# Tuning an antibody against a blue copper protein

A glutamate sits in a surface loop of our target, a blue (type 1) copper domain-containing protein from Alphaproteobacteria. The starting antibody Fv meets it with a tryptophan, a tyrosine and an arginine. All structures and binding effects here come from computation, not experiment.

Target sequence: MLLVAAAELAGAAATHRIVQKGRAFGVGEIAINRGDTLLFTNEDEFLHQIYVASGGMTFDSNEQPPGQTIDVHFPSSGAFTVRCHIHPKMLLTVHVQ

Starting Fv: VH: EVQLQQSGAELVRPGALVKLSCKASGFTSTNDSVHWVKQRPEQGLELIGWIYLGNGNTIYDPKFQDKASITADTSSNTAYLQLSSLTSEDTAVYYCARRVTPKTTYWGQGTTLTVSS VL: DIKMTQSPSSMSASLGESVTITCKASRDIEEALSWYQQKPWKSPKTLIYYTDKLTDGVPSRFSGSGSGQDYSLTISSLESDDTATYYCLQRLFLPLTFGSGTKLELK

A model of the two together, with the target as the first chain:
Amino acid sequence: MLLVAAAELAGAAATHRIVQKGRAFGVGEIAINRGDTLLFTNEDEFLHQIYVASGGMTFDSNEQPPGQTIDVHFPSSGAFTVRCHIHPKMLLTVHVQ
Amino acid sequence: EVQLQQSGAELVRPGALVKLSCKASGFTSTNDSVHWVKQRPEQGLELIGWIYLGNGNTIYDPKFQDKASITADTSSNTAYLQLSSLTSEDTAVYYCARRVTPKTTYWGQGTTLTVSS
Amino acid sequence: DIKMTQSPSSMSASLGESVTITCKASRDIEEALSWYQQKPWKSPKTLIYYTDKLTDGVPSRFSGSGSGQDYSLTISSLESDDTATYYCLQRLFLPLTFGSGTKLELK
């Protein structure tokens, strides 16, 4: 009997906050579940522009003014890399279970 | 190869509204943006704002926020700059610039707007 | 707003010489600086992005450098076709702001 999968589907998707400050995501990596959302908030006083071009995913936030929040959804399990077009040292690895 | 054709010169009265166009021929990508630049001889270049063609998001210089409206029609490959409540301060040449990537950008020929009182 | 101060405002130079145009930002702009060329009666052309990277079709005699608040454009082996006004633009802080321009004339 495979009733365990049905019980796990009753759980709510989570939102994980990532704060962009000091030209950094604050952490180098994060683990999330399928269906979870990353919420990026620009707390620097200058533009950011986050993007993903890995794991079969293409995403670009456009220029992100100070205070703007961007929701990011990942299409599948695997590893994805979030970067910034403006600040090439910024990197966050996202592990989707 | 992308080429940008801007609409013809405009002569309008104060208080009027005008809509300038910038039509691209050639390839379109989801990351392209179209920038609008105002040039008065005594003021140099001013960036009005831009639009991302993939999602329609716009960014404006605050001093143009109540003056300008930037839109695009992807089916016709055309970006628009609408200017409202025109005054003599709006007399200028207006350029569009299309950024395919930071490395690959194209400029239109400019549109002269004259606001006569 | 970030003030971009260009120097000189105008200059003359001879064919084959090298010239350097400078652009100073009122704050650290983290190399987010572009250079534009506008020939008389023509639309602008983007020369350089991110301080020192050439856009497509720009000859290597154009070069950019700088960091922090201080940036420069160098044009070597000047040709008569280089007669133009050159502008810098900072692309880090909103609103994006141009320098006032440097008019270069060839003798």

H: and L: mark the antibody's heavy and light chains, while unprefixed residues belong to the target. Numbering runs sequentially along each chain.

The glutamate is E63, held by H:W50, H:Y52 and L:R91. Nearby, CDR-L3 lies against F46 and L47, and L:E30 reaches R23 and H87. Each design makes one substitution in the current lead, the best sequence so far.

## What does H:P102I do in CDR-H3?

The modelled interaction gets stronger, and this design becomes the current lead. Proline has no consistent contact, whereas isoleucine rests against H85. H:R99 also gains hydrogen bonds to Q49 and N62, although a few contacts elsewhere disappear, including a salt bridge from L:R27 to E45. Both the added packing and a less constrained loop may contribute.

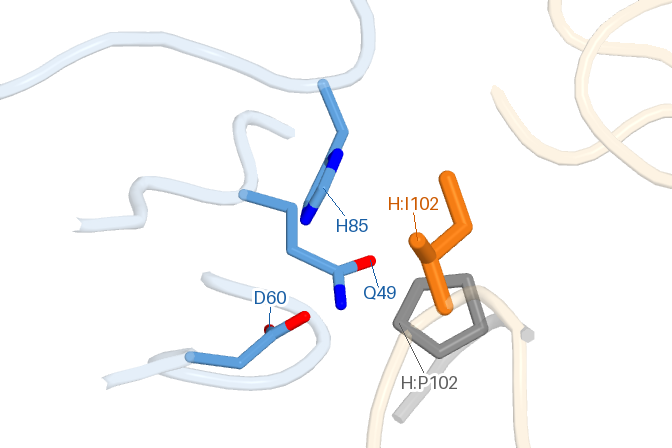
H:P102I near Q49, D60 and H85, with the old binder overlaid on the new pose (old side chain gray, new orange, target blue). These views use one predicted model apiece and draw its polar contacts as dashes; the description keeps to bonds found in a majority of the models.

## How does L:L96F fare in CDR-L3?

It makes the modelled interaction much weaker. Leucine only grazes L47 and E63, and with phenylalanine no reliable pose emerges. Perhaps the rigid ring needs more room than this spot offers, so a light contact need not mean spare space.

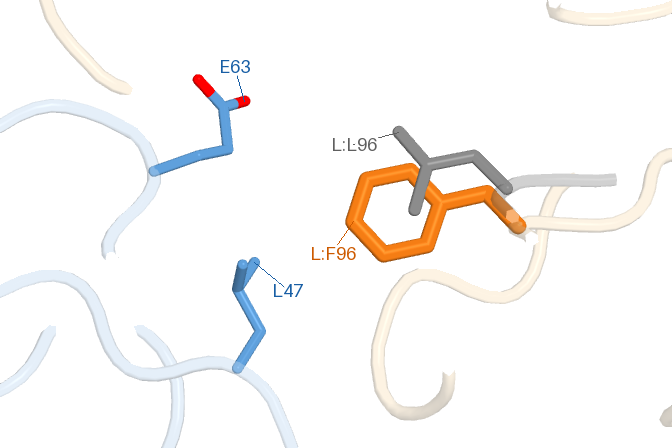
L:L96F beside L47 and E63.

## What follows from H:S33D in CDR-H1?

The predicted interaction weakens sharply. Serine just brushes N62, while the aspartate version cannot be placed with confidence. One plausible cause is repulsion between the new negative charge and nearby E63.

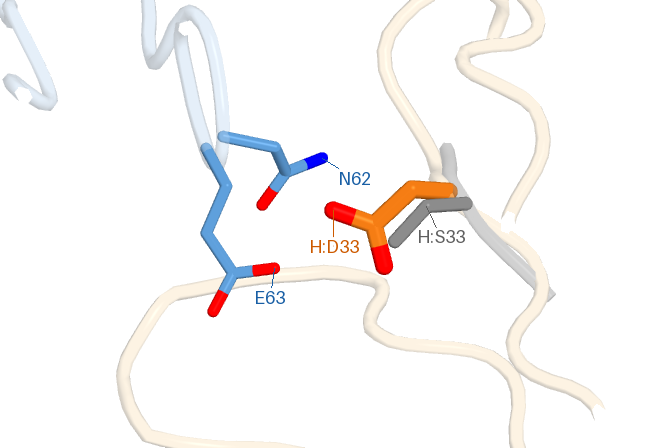
H:S33D beside N62 and E63.

## What happens with H:R99L in CDR-H3?

Here the modelled interaction is far weaker. Arginine hydrogen-bonds to Q49 and N62, packs against E63 and forms a salt bridge with it. Leucine has neither the charge nor the side-chain donors for that network, which probably explains why its pose is uncertain.

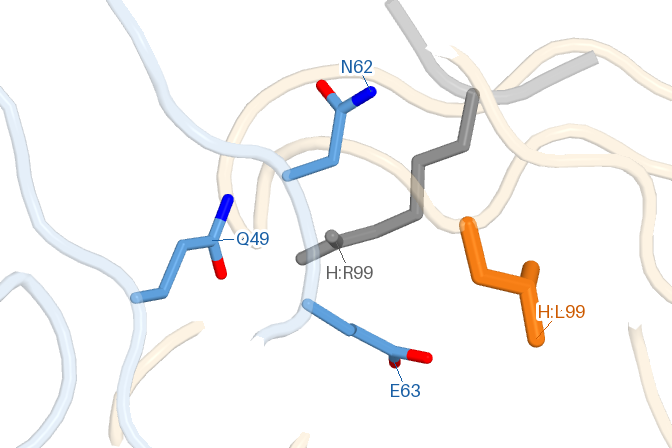
H:R99L among Q49, N62 and E63.

## Where does H:D32Y take CDR-H1?

To a much weaker modelled interaction, again without a dependable pose. Aspartate makes only glancing contact with N62, so its contacts do not explain the loss. It may help shape its own loop.

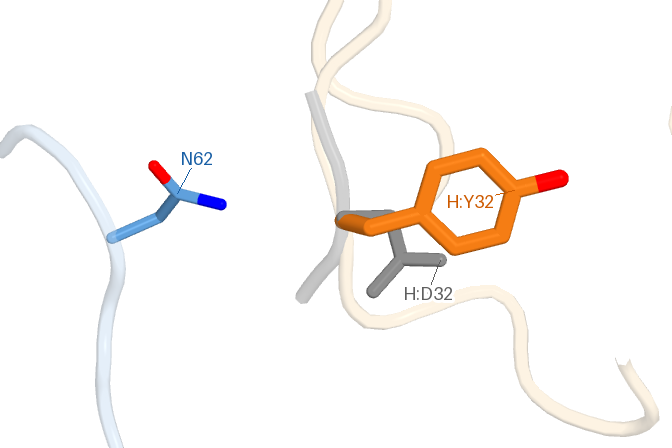
H:D32Y near N62, with the variant overlaid on the earlier pose.

## How does H:I102S compare in CDR-H3?

The modelled interaction gets weaker, so isoleucine stays. Serine swaps packing on H85 for a hydrogen bond to Q49. L:Y50 picks up contacts with both residues but releases the I86 backbone, and H:R99 loses hydrogen bonds to Q49 and N62. The rearranged bonds seem a poor trade for a larger side chain against H85.

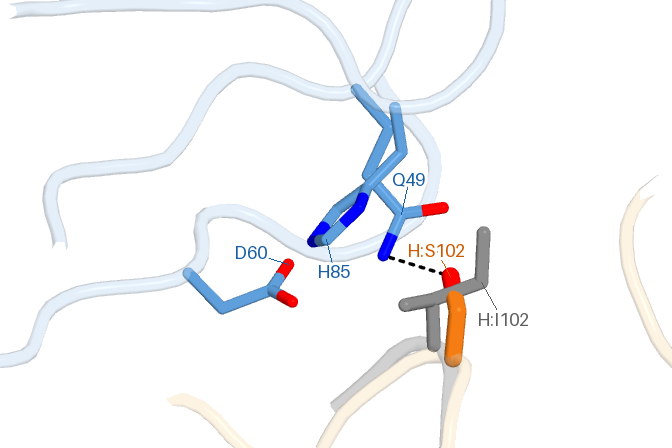
H:I102S near Q49, D60 and H85.

## What comes of H:N31F in CDR-H1?

A weaker modelled interaction results. Phenylalanine keeps the backbone hydrogen bond to N62 and adds packing against F59, while H:W50 gains contact with E63. However, H:R99 again loses hydrogen bonds to Q49 and N62, which may outweigh the aromatic contact.

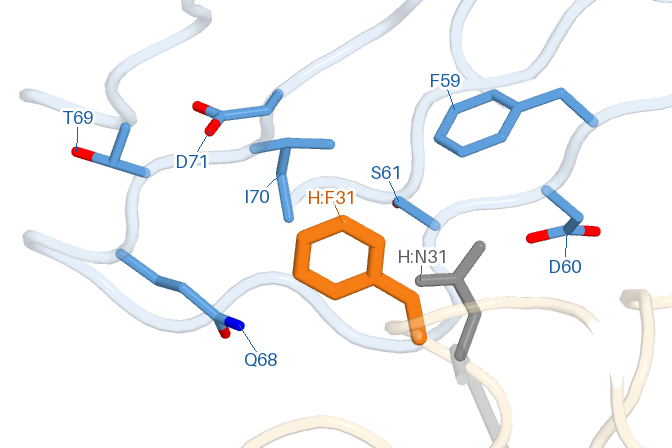
H:N31F near F59, D60, S61 and Q68.

## What does L:E30D change in CDR-L1?

The modelled interaction becomes much stronger, giving a new current lead. Aspartate retains glutamate's salt bridge to R23 and hydrogen bond to H87, and now packs against both. H:R99 gives up a backbone hydrogen bond to N62. Being one carbon shorter, the acid probably fits more snugly and has less flexibility to lose on binding.

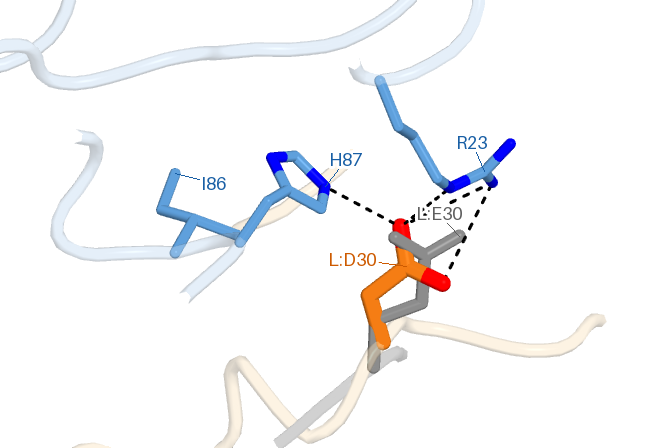
L:E30D beside R23, I86 and H87.

## What about L:D30N at the same position?

The predicted interaction turns far weaker. Asparagine loses the R23 and H87 contacts and bonds to the I86 backbone instead, while H:R99 recovers its backbone bond to N62. Since asparagine is nearly the same shape as aspartate, the missing charge is the likely cause.

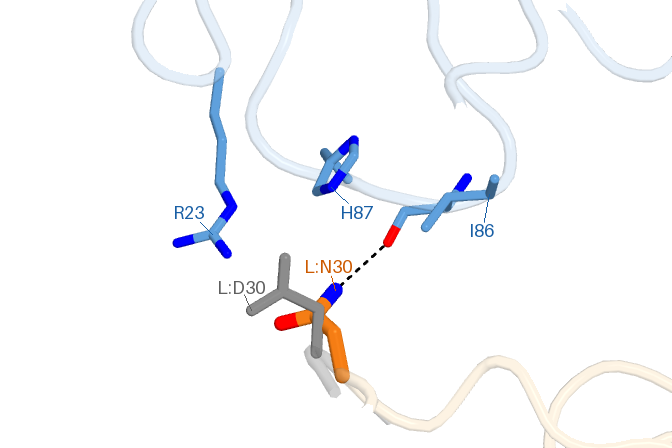
L:D30N beside R23, I86 and H87.

## And how does L:D30T perform?

It too leaves the modelled interaction much weaker. Threonine merely skims R23, I86 and H87, with none of aspartate's bonds, though that H:R99 backbone bond again returns. A short, neutral, branched side chain appears ill suited to this arginine and histidine.

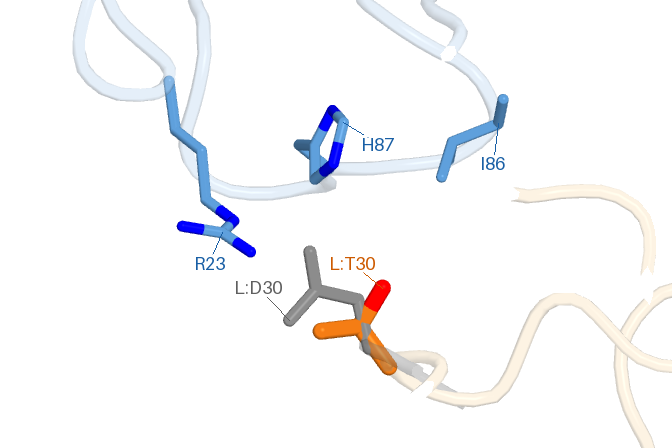
L:D30T beside R23, I86 and H87.

## What is the effect of H:I102R in CDR-H3?

The modelled interaction strengthens, and arginine joins the current lead. Like isoleucine, it packs against H85. Elsewhere, H:Y52 trades packing on E63 for a hydrogen bond, and H:N31 loses its backbone bond to N62. These contacts do not clearly explain the gain, though a long, positive side chain may suit a surface that includes acidic D60.

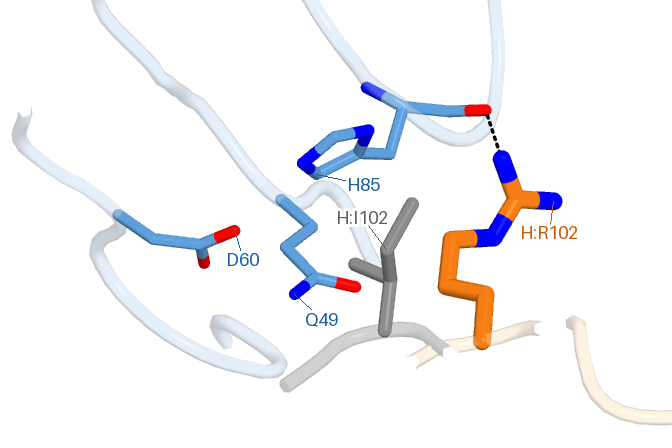
H:I102R near Q49, D60 and H85.

## Does H:N57K matter in CDR-H2?

The modelled interaction is essentially unchanged, and the current lead stands. Asparagine has no lasting contact and lysine only just reaches Q68, suggesting a position at the rim of the interface.

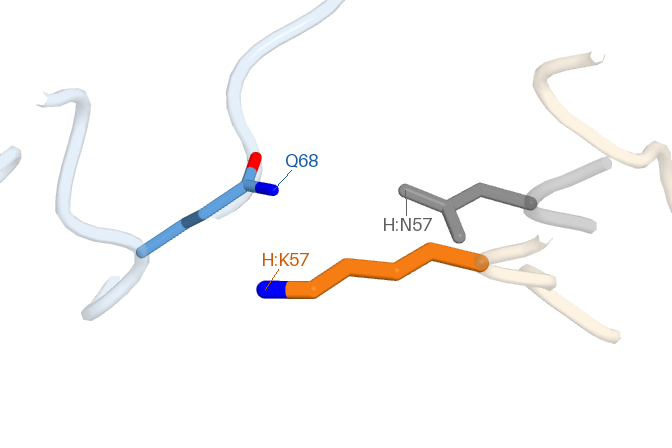
H:N57K near Q68.

## How does L:D30S play out in CDR-L1?

The modelled interaction gets much weaker. Serine hydrogen-bonds to R23 but loses aspartate's salt bridge, packing and bond to H87. All the neutral replacements tried here therefore point to a need for negative charge.

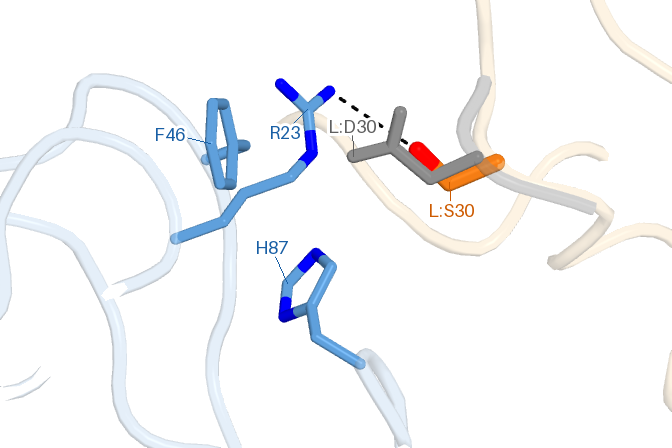
L:D30S near R23, F46 and H87.

## What does L:L92Y bring to CDR-L3?

It brings a far weaker predicted interaction. Tyrosine preserves leucine's packing on F46 and backbone bond with L47, adding hydrogen bonds to R23 and H87 and packing on I86. But the pose shifts: although H:N31 gains bonds, H:Y52 loses one to E63, and L:D30 stops packing against R23 and H87. The ring may be intruding on that aspartate's partners.

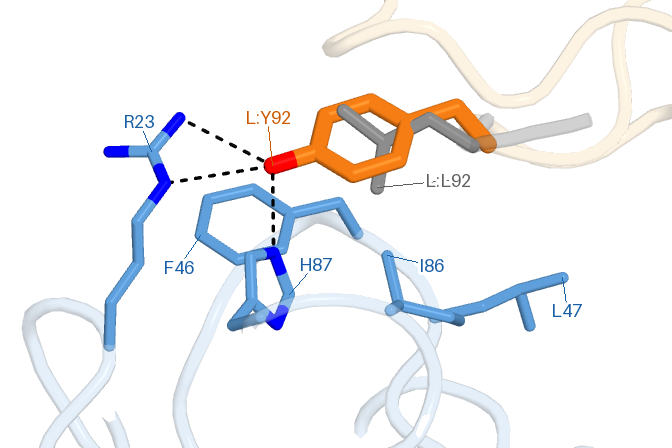
L:L92Y among R23, F46, L47, I86 and H87.

## How does H:Y52N affect CDR-H2?

The modelled interaction gets stronger, making this the current lead. Tyrosine packs on N62 and hydrogen-bonds to E63, whereas asparagine only brushes S61 and N62, and L:L94 also loses contact with P65. In exchange, H:N31 packs on S61 and gains hydrogen bonds to the D60 backbone and N62. Removing the ring may let CDR-H1 settle against the target.

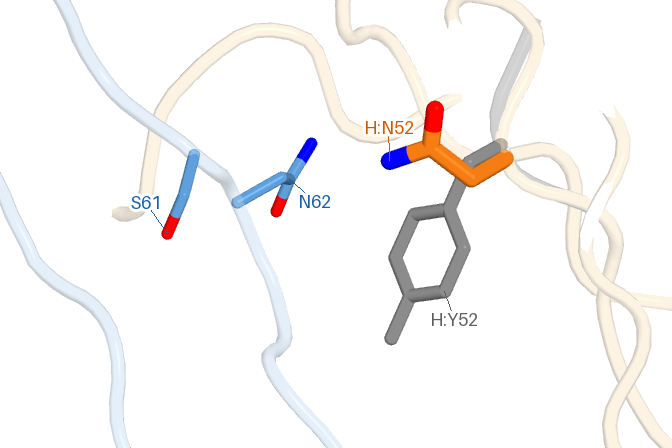
H:Y52N near S61 and N62, with the old binder overlaid on the new pose.

## What difference does H:N57Q make in CDR-H2?

The modelled interaction holds about level, so asparagine remains. Longer glutamine turns a faint touch on Q68 into packing and a hydrogen bond. At an exposed edge, such a bond may do little more than replace one with water.

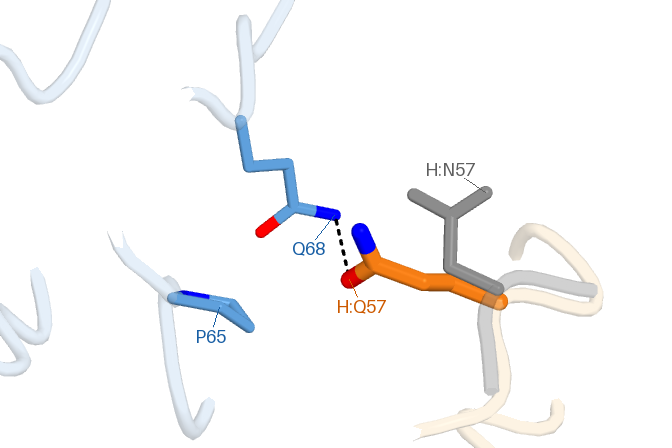
H:N57Q near P65 and Q68.

## How does H:D32R turn out in CDR-H1?

The modelled interaction weakens greatly. Where aspartate hardly meets N62, arginine packs against D60 and forms a salt bridge with it, and H:N52 gains packing on N62. Yet H:N31 loses its D60 and S61 contacts, and H:R99 its bond to Q49. Together with the tyrosine result, this suggests that bulk here disturbs the neighbors, or that the aspartate itself supports the loop.

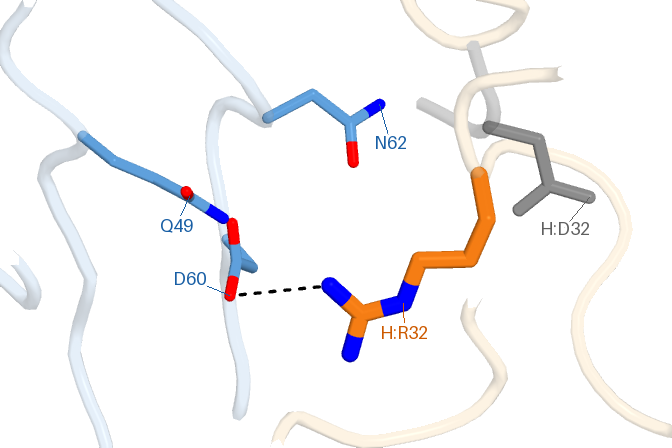
H:D32R near Q49, D60 and N62.

## What this target wants from a binder

The best design overall carries H:Y52N, H:P102R and L:E30D. Its modelled interaction is far stronger than the starting Fv's, and its interface is predicted with confidence.

Final Fv: VH: EVQLQQSGAELVRPGALVKLSCKASGFTSTNDSVHWVKQRPEQGLELIGWINLGNGNTIYDPKFQDKASITADTSSNTAYLQLSSLTSEDTAVYYCARRVTRKTTYWGQGTTLTVSS VL: DIKMTQSPSSMSASLGESVTITCKASRDIDEALSWYQQKPWKSPKTLIYYTDKLTDGVPSRFSGSGSGQDYSLTISSLESDDTATYYCLQRLFLPLTFGSGTKLELK

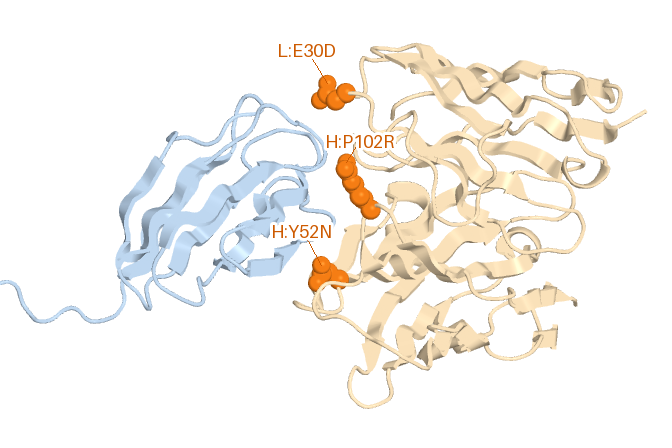
The final complex, with the target pale blue, the binder pale orange and the substituted side chains as orange spheres.

The predictions favor positive charges and hydrogen-bonding groups around E63. H:R99 and L:R91 form salt bridges with it, H:S33 and H:H35 add hydrogen bonds, and H:R99 also ties in Q49 and N62. Opposite R23 and H87, they favor a short acid, L:D30. Against H85, they favor a sizeable side chain at heavy position 102, with arginine the best of those tried.

Small polar residues at H:N31 and H:N52 appear to suit the stretch from D60 to N62. Hydrophobic L:L92, L:F93, L:L94 and H:W50 cover F46 and L47, though of these only L:L92 is varied here. H:N57 tolerates both replacements tried without benefit.

The predictions argue against neutralizing L:D30 or H:R99, placing an acid at H:S33, or adding bulk at H:N31, H:D32, L:L92 or L:L96. Across these models, a new contact tends not to pay when it disturbs the bonds around H:R99 or the fit of L:D30.